# Designing a nanobody against a mixed hydrophobic and acidic surface

A surface that mixes hydrophobic side chains with carboxylates poses a chemical problem: a binder must cover the oily groups without leaving nearby charges stripped of water and unpaired. The site studied here, on a glyoxalase/fosfomycin resistance/dioxygenase domain-containing protein from Lewinellaceae, was of this kind. Its strands carried leucine, isoleucine and methionine among glutamates, and its loops added aromatic rings.

Target sequence: MTESTINPAMATRWIEIPVSDFDRGKQFYEQVFQTDIEVIELGDLRMGTFKDSSVAICHHPQFYFPAKEGMIVYFKAAEDMEAMQNRVVAAGGEILIPWRVISPEQGSMALFLDSEGNRVGVRS

Starting nanobody sequence: QVQLQESGGGLVQPGGSLRLSCAASGTGSGFIAAGWYRQAPGKERELVASIMSNGAIAYAESVEGRFTISRDNVKNTLYLQMNSLKPEDTAMYYCRDFVTKSWGQGTQVTVSS

Predicted complex (target, then binder):
Amino acid sequence: MTESTINPAMATRWIEIPVSDFDRGKQFYEQVFQTDIEVIELGDLRMGTFKDSSVAICHHPQFYFPAKEGMIVYFKAAEDMEAMQNRVVAAGGEILIPWRVISPEQGSMALFLDSEGNRVGVRS
Amino acid sequence: QVQLQESGGGLVQPGGSLRLSCAASGTGSGFIAAGWYRQAPGKERELVASIMSNGAIAYAESVEGRFTISRDNVKNTLYLQMNSLKPEDTAMYYCRDFVTKSWGQGTQVTVSS
Repeated sequence: MTESTINPAMATRWIEIPVSDFDRGKQFYEQVFQTDIEVIELGDLRMGTFKDSSVAICHHPQFYFPAKEGMIVYFKAAEDMEAMQNRVVAAGGEILIPWRVISPEQGSMALFLDSEGNRVGVRS
Repeated sequence: QVQLQESGGGLVQPGGSLRLSCAASGTGSGFIAAGWYRQAPGKERELVASIMSNGAIAYAESVEGRFTISRDNVKNTLYLQMNSLKPEDTAMYYCRDFVTKSWGQGTQVTVSS
């Protein structure tokens, strides 16, 4: 039995990343992950859905608040992590744990602060 | 893959009411984040009501106070209650699951002048 057999109850269905400045957050994630974000907006809601994924950035003054503390999501690391880390800094984020090996069995990881103040990770 | 099907459209007089339903089959999200769009002939499809995972609800100004979006997670169904209907509400109405990015086939609403 391997990690390819996911408990259906624990399968990830949707991830929302709160942003306090939608345009800044959109620019950050598009630059860092080199992807397109579709904008959905109505009233006070602005949401950006990532192409080919179940991830969104979300802005609403009453419901979405970026935070440094709490749950951390780890996305797939880039092929060139030096370049990705440079994009994080250039886009207004901060490297908290530079790309490093966890163990031979667990692979590598990095942790950064996005432009909004959320902690976000990447892993191999 | 999820399949979405709207129902509840029809012909109604101005001032009338309709309740649209959007049923999901297959492996859906339960409408964790979803909305209703409409498209009048010759116009672009527009989002008129949305509901998010945390309960945030928003409406287009043209329908606020008249339309109510809701969902029933047990029945896996998204609803749009439309009251005080006007001729300008005439359109094809579509549901969309924002998580799966799926669209319904649409249901026609016609408000006779």

All structures and binding outcomes below came from a structure prediction model, and none was measured in an experiment. Residues were numbered sequentially along each chain, with no antibody numbering scheme. Each design was made from, and compared with, the best one so far, called the reference.

At the start, the nanobody's CDR1 lay against target Trp14. Its CDR2 reached from target Leu42, Leu45 and Met47 to Phe63 and Tyr64, while CDR3 met target Trp14, Glu38, Ile40, Met47 and Ser53.

## CDR3 and the target's Glu38 strand

The first design, p.Arg96His, underperformed the starting nanobody in silico. In CDR3, Arg96 had formed a salt bridge with target Glu38, whereas histidine found no lasting partner. Being shorter and mostly uncharged at neutral pH, histidine probably offered neither the reach nor the charge for that pairing.

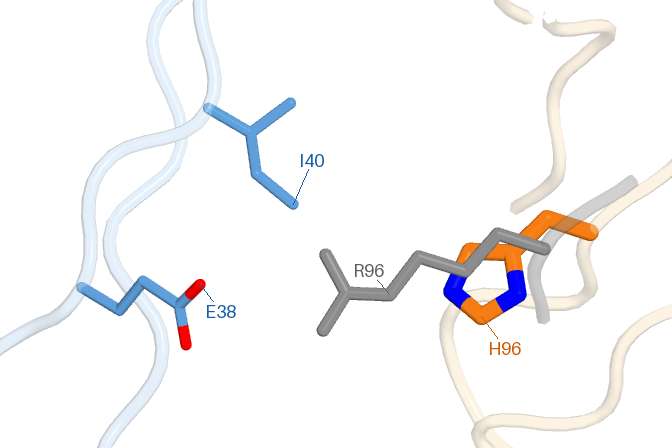
The p.Arg96His replacement beside target Glu38 and Ile40, with the old side chain in gray, the new one in orange and target residues in blue. Dashes in these pictures mark polar contacts in a single prediction; the text goes by what most predictions agree on, which may be fewer bonds.

With p.Arg96Tyr + p.Lys101Glu, the nanobody was far less likely to bind, by the model. These CDR3 replacements removed the arginine that paired with target Glu38 and the lysine that hydrogen-bonded to the backbone of target Ser53. No reliable bound arrangement emerged, so new contacts could not be read. Losing positive charge against an acidic surface was a plausible cause, but the replacements' shares could not be separated.

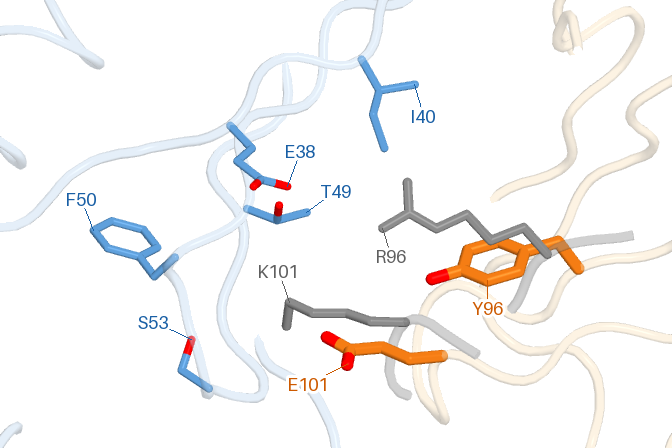
The p.Arg96Tyr + p.Lys101Glu replacements with target Glu38, Ile40, Phe50 and Ser53.

## CDR2 and CDR1 against the hydrophobic patches

The p.Ser50Thr design outperformed the reference in silico and took its place. Serine at this CDR2 position had only grazed target Leu42 and Leu45, while threonine rested against both. Threonine keeps the hydroxyl and adds a methyl group, which probably filled a small hydrophobic gap beside the leucines.

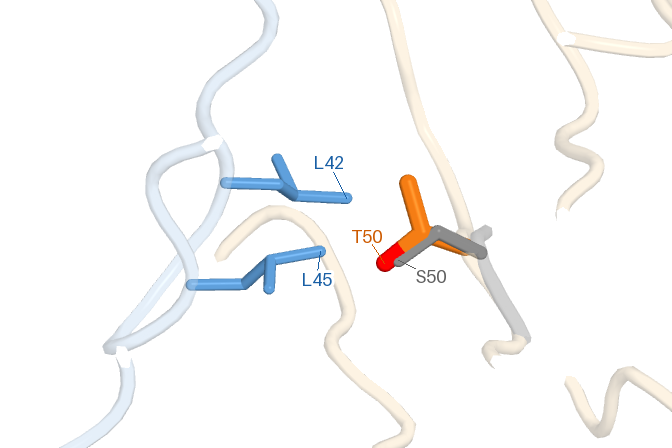
The p.Ser50Thr replacement beside target Leu42 and Leu45.

Next came p.Asn54Leu in CDR2, which performed about as well as the reference in silico and was not kept. Asparagine had lain against target Phe63 and Tyr64 and hydrogen-bonded to the tyrosine. Leucine retained only the Phe63 contact. Either the hydrogen bond was worth little, or a more hydrophobic contact with the ring made up for it.

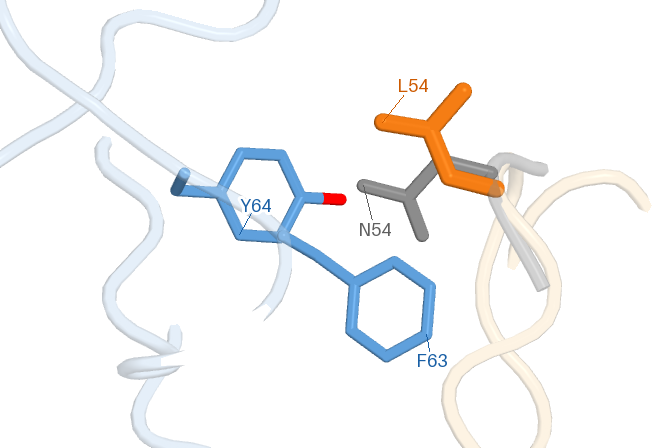
The p.Asn54Leu replacement beside target Phe63 and Tyr64.

The CDR1 pair p.Gly30Asn + p.Ile32Asp made the nanobody more likely to bind, by the model, and both replacements joined Thr50 in the reference. Gly30 had made no stable contact, whereas asparagine lay against target Arg13. At position 32, isoleucine's packing on target Trp14 gave way to a glancing contact of aspartate with Arg13 and Trp14. Polar groups may have suited the arginine's surroundings, but no salt bridge appeared, and neither replacement could be credited alone.

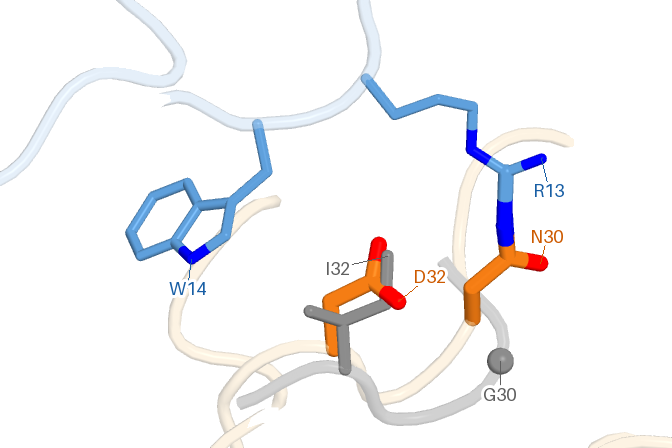
The p.Gly30Asn + p.Ile32Asp replacements beside target Arg13 and Trp14.

## CDR2 and the loops around target Asp44 and Phe63

A design carrying p.Ala58Asp outperformed the reference in silico and succeeded it. Alanine at this CDR2 position had contacted only target Leu42. Aspartate kept that contact, reached target Gly43, and hydrogen-bonded to target His60 and the backbone of target Asp44. It also brought its negative charge close to that of Asp44. The hydrogen bonds apparently outweighed the repulsion, a reminder that an acidic residue's backbone can still be a partner for a carboxylate.

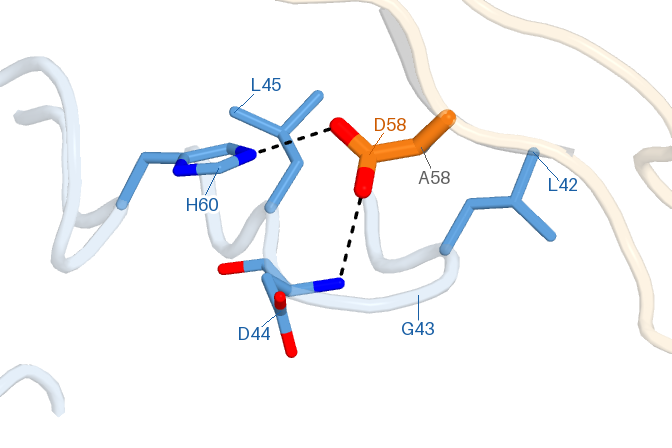
The p.Ala58Asp replacement among target Leu42, Gly43, Asp44 and His60.

Nearby in CDR2, p.Ala56Tyr underperformed by a wide margin in silico. Like alanine, tyrosine sat against target His60 and Phe63, and it added a hydrogen bond to His60. Binder Asn30 also picked up contact with target Arg13. However, binder Asn54 lost its hydrogen bond to target Tyr64, and binder Asp58 lost its hold on target Gly43 and the Asp44 backbone. The large ring probably displaced the loop, costing more than its own bond supplied.

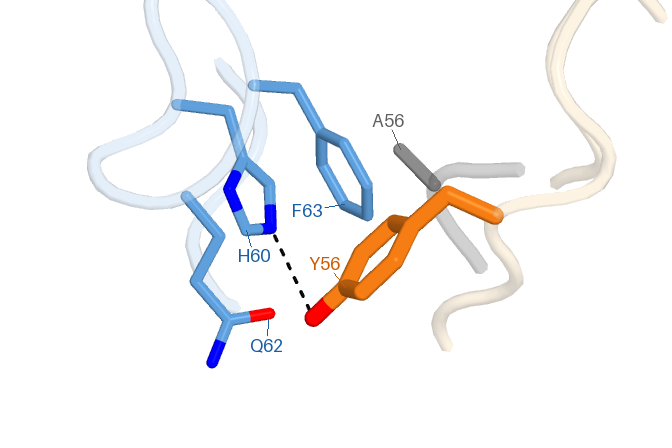
The p.Ala56Tyr replacement beside target His60, Gln62 and Phe63.

Lengthening the acid with p.Asp58Glu left the nanobody about as likely to bind, by the model, and aspartate stayed. Glutamate preserved the hydrogen bonds to target His60 and the Asp44 backbone, along with the contacts with Leu42 and Gly43. It also leaned on Asp44, still close to that like charge. The carboxylate seemed to matter more than the length of its stalk.

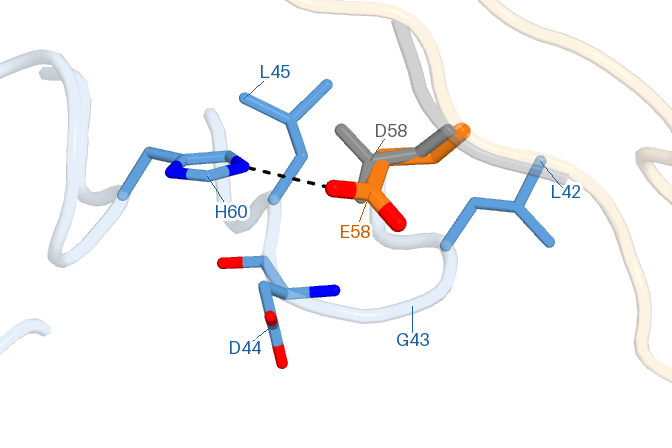
The p.Asp58Glu replacement among target Leu42, Gly43, Asp44 and His60.

The combination p.Gly28Gln + p.Met52Trp was much less likely to bind, by the model. In CDR1, glycine had brushed target Arg13, and glutamine made no persistent contact. In CDR2, tryptophan covered target Leu45 and Met47 as methionine had. Yet binder Thr50 came away from Leu45, and binder Asp58 from target Gly43 and the Asp44 backbone. A rigid indole may have wedged the surfaces apart where flexible methionine had fitted, although an effect of Gln28 could not be excluded.

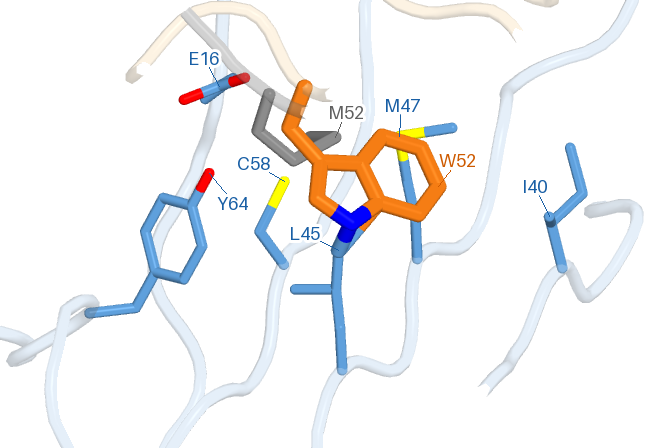
The p.Met52Trp replacement with target Ile40, Leu45, Met47 and Tyr64.

On its own, p.Gly55Ile underperformed the reference in silico. Glycine in CDR2 had scarcely reached target Phe63. Isoleucine packed against that ring, but neighbouring binder Asn54 lost both its Phe63 contact and its hydrogen bond to target Tyr64. Glycine allows backbone angles that branched residues resist, so the replacement may have reshaped the turn.

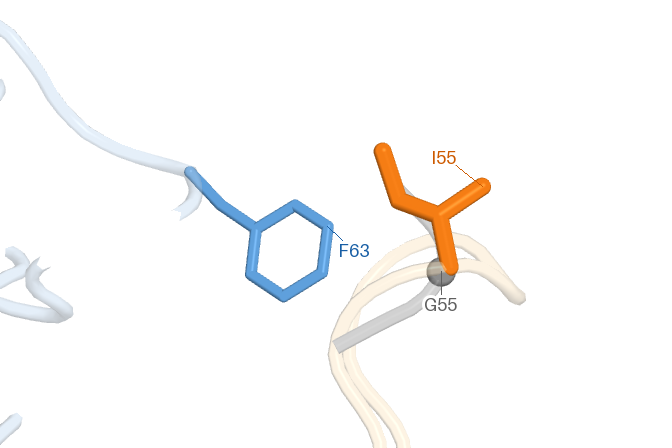
The p.Gly55Ile replacement beside target Phe63.

By the model, p.Asp58Asn + p.Lys101Glu was less likely to bind than the reference. Asn58 kept only the contact with target Leu42, giving up Gly43 and the hydrogen bonds to His60 and the Asp44 backbone. Lys101 had bonded to the backbone of target Phe50 and Ser53, whereas glutamate bonded to the backbone of target Asp52, close to its negative charge. Either change could have been responsible.

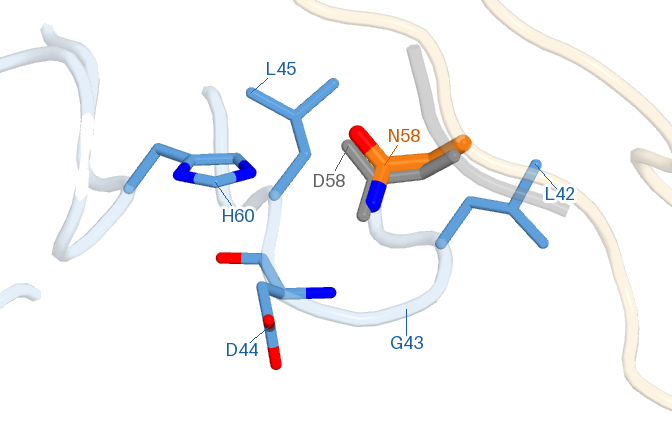
The p.Asp58Asn replacement among target Leu42, Gly43, Asp44 and His60.

The p.Asp58Leu design fell far short of the reference in silico. Leucine settled against target Leu42 and Leu45 but could not make aspartate's hydrogen bonds. Binder Thr50 lost contact with Leu45, while binder Asn30 gained a hydrogen bond to target Arg13. Despite the neighbouring leucines, position 58 appeared to be better served by a carboxylate engaging His60 and the loop backbone than by more hydrophobic surface.

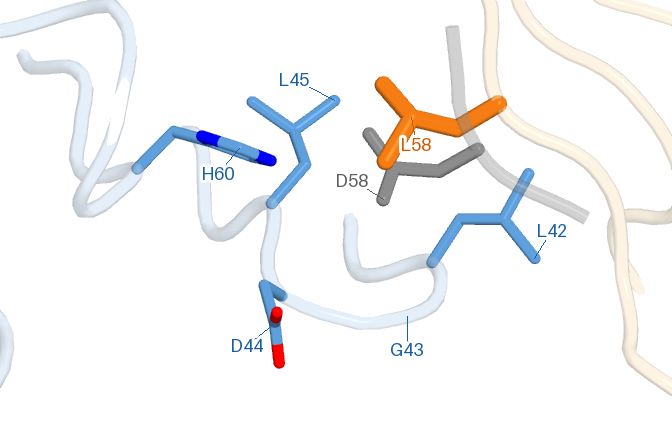
The p.Asp58Leu replacement among target Leu42, Asp44, Leu45 and His60.

## Charged and aromatic contacts across the CDRs

Reversing a CDR3 charge with p.Arg96Asp made binding less likely, by the model. The salt bridge with target Glu38 disappeared, aspartate found no regular partner, and binder Lys101 lost its hydrogen bond to the backbone of target Ser53. Together with the histidine and tyrosine designs, this suggested that position 96 needed a long, positively charged side chain.

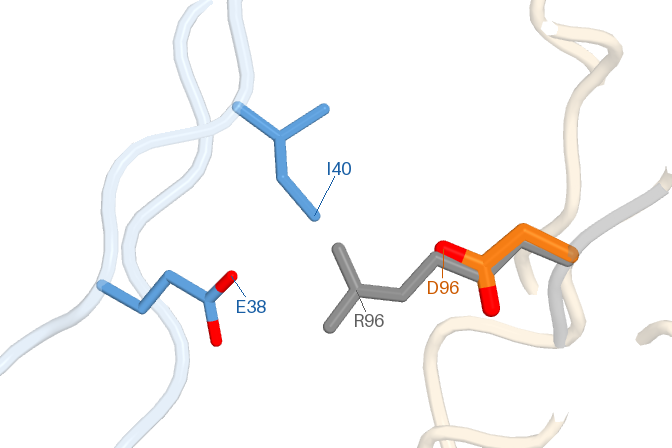
The p.Arg96Asp replacement beside target Glu38 and Ile40.

In CDR1, p.Asp32Tyr was level with the reference in silico and was not adopted. Tyrosine lay against target Arg13 and Trp14, which aspartate had only skimmed. The fuller contact brought no predicted advantage, so this position seemed to tolerate quite different side chains.

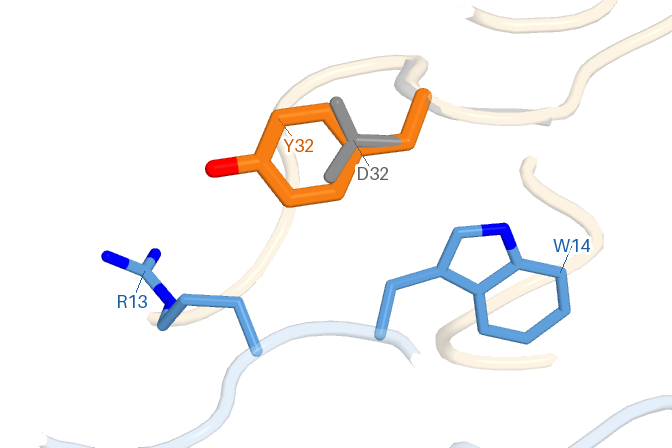
The p.Asp32Tyr replacement beside target Arg13 and Trp14.

The CDR3 replacement p.Phe98Ile underperformed in silico. Both side chains packed against target Ile40 and Met47, so the contact partners did not explain the difference. A broad, flat ring may simply have covered this patch better than a smaller, branched chain.

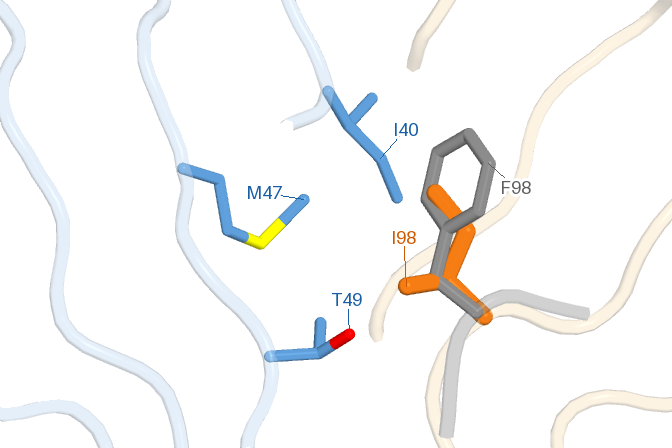
The p.Phe98Ile replacement with target Ile40, Met47 and Thr49.

With p.Asn54Asp + p.Lys101Glu, the design was less likely to bind, by the model. Asp54 kept asparagine's contacts with target Phe63 and Tyr64, hydrogen bond included, but placed a negative charge near target Glu16. Glu101 again traded the backbone of target Phe50 and Ser53 for that of Asp52, another acid. Binder Ser53 gained a hydrogen bond to Glu16. Repulsion at either site could have accounted for the result.

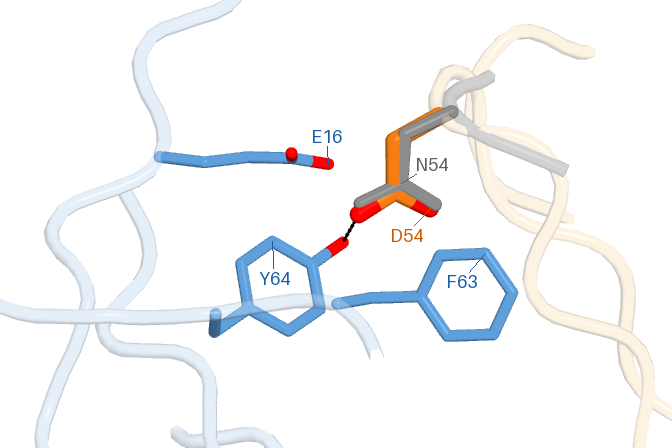
The p.Asn54Asp replacement with target Glu16, Phe63 and Tyr64.

The pair p.Ala33Lys + p.Gly55Tyr greatly underperformed the reference in silico. In CDR1, lysine exchanged alanine's contact with target Trp14 for a salt bridge with target Glu16. In CDR2, tyrosine did not sustain even glycine's faint contact with target Phe63. Binder Ser53 met that ring instead, while binder Asn54 lost it along with the hydrogen bond to target Tyr64. This echoed the disturbance seen with Ile55, though crowding by Lys33 may also have contributed.

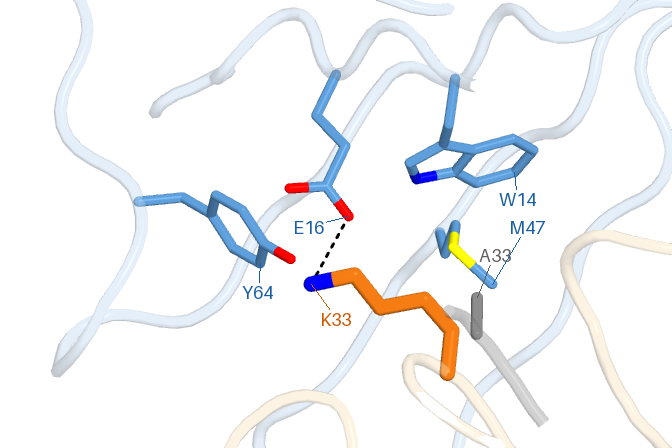
The p.Ala33Lys replacement with target Trp14, Glu16, Met47 and Tyr64.

## The assembled interface

The best design carried p.Gly30Asn + p.Ile32Asp + p.Ser50Thr + p.Ala58Asp. It far outperformed the starting nanobody in silico, and its interface was predicted with confidence.

Final nanobody sequence: QVQLQESGGGLVQPGGSLRLSCAASGTGSNFDAAGWYRQAPGKERELVATIMSNGAIDYAESVEGRFTISRDNVKNTLYLQMNSLKPEDTAMYYCRDFVTKSWGQGTQVTVSS

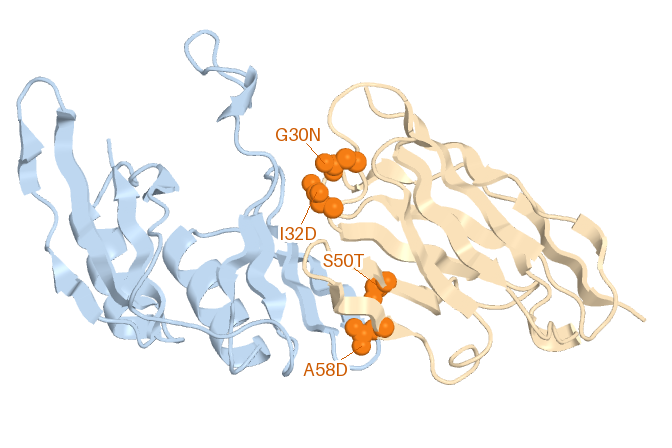
The whole final complex, with the target in pale blue, the binder in pale orange and the side chains that differ from the start as orange spheres.

## What this target wants from a binder

The predictions favored closely fitted hydrophobic contacts. Binder Leu47, in the framework, and Thr50 covered target Leu42, with Thr50 also reaching Leu45. Binder Met52 and Phe98 covered the patch around target Met47, and binder Ala33 and Val99 met target Trp14.

Around these contacts, the model preferred specific polar groups: arginine at binder position 96 for target Glu38, and aspartate or glutamate at 58 for target His60 and the Asp44 backbone. Lysine at 101, bonded to the backbone of target Phe50 and Ser53, was the safer choice, although it was never replaced alone. Binder position 54 accepted asparagine or leucine against target Phe63. Position 32 accepted aspartate or tyrosine, and Asn30 was supported only as part of a pair.

The predictions argued against bulk at binder positions 55 and 56, leucine at 58, isoleucine at 98 and the loss of Arg96. Less certainly, since these came in pairs, they disfavored tryptophan at 52, lysine at 33 and acids at 54 or 101. A new contact was a poor bargain in the model when it cost neighbouring residues their own.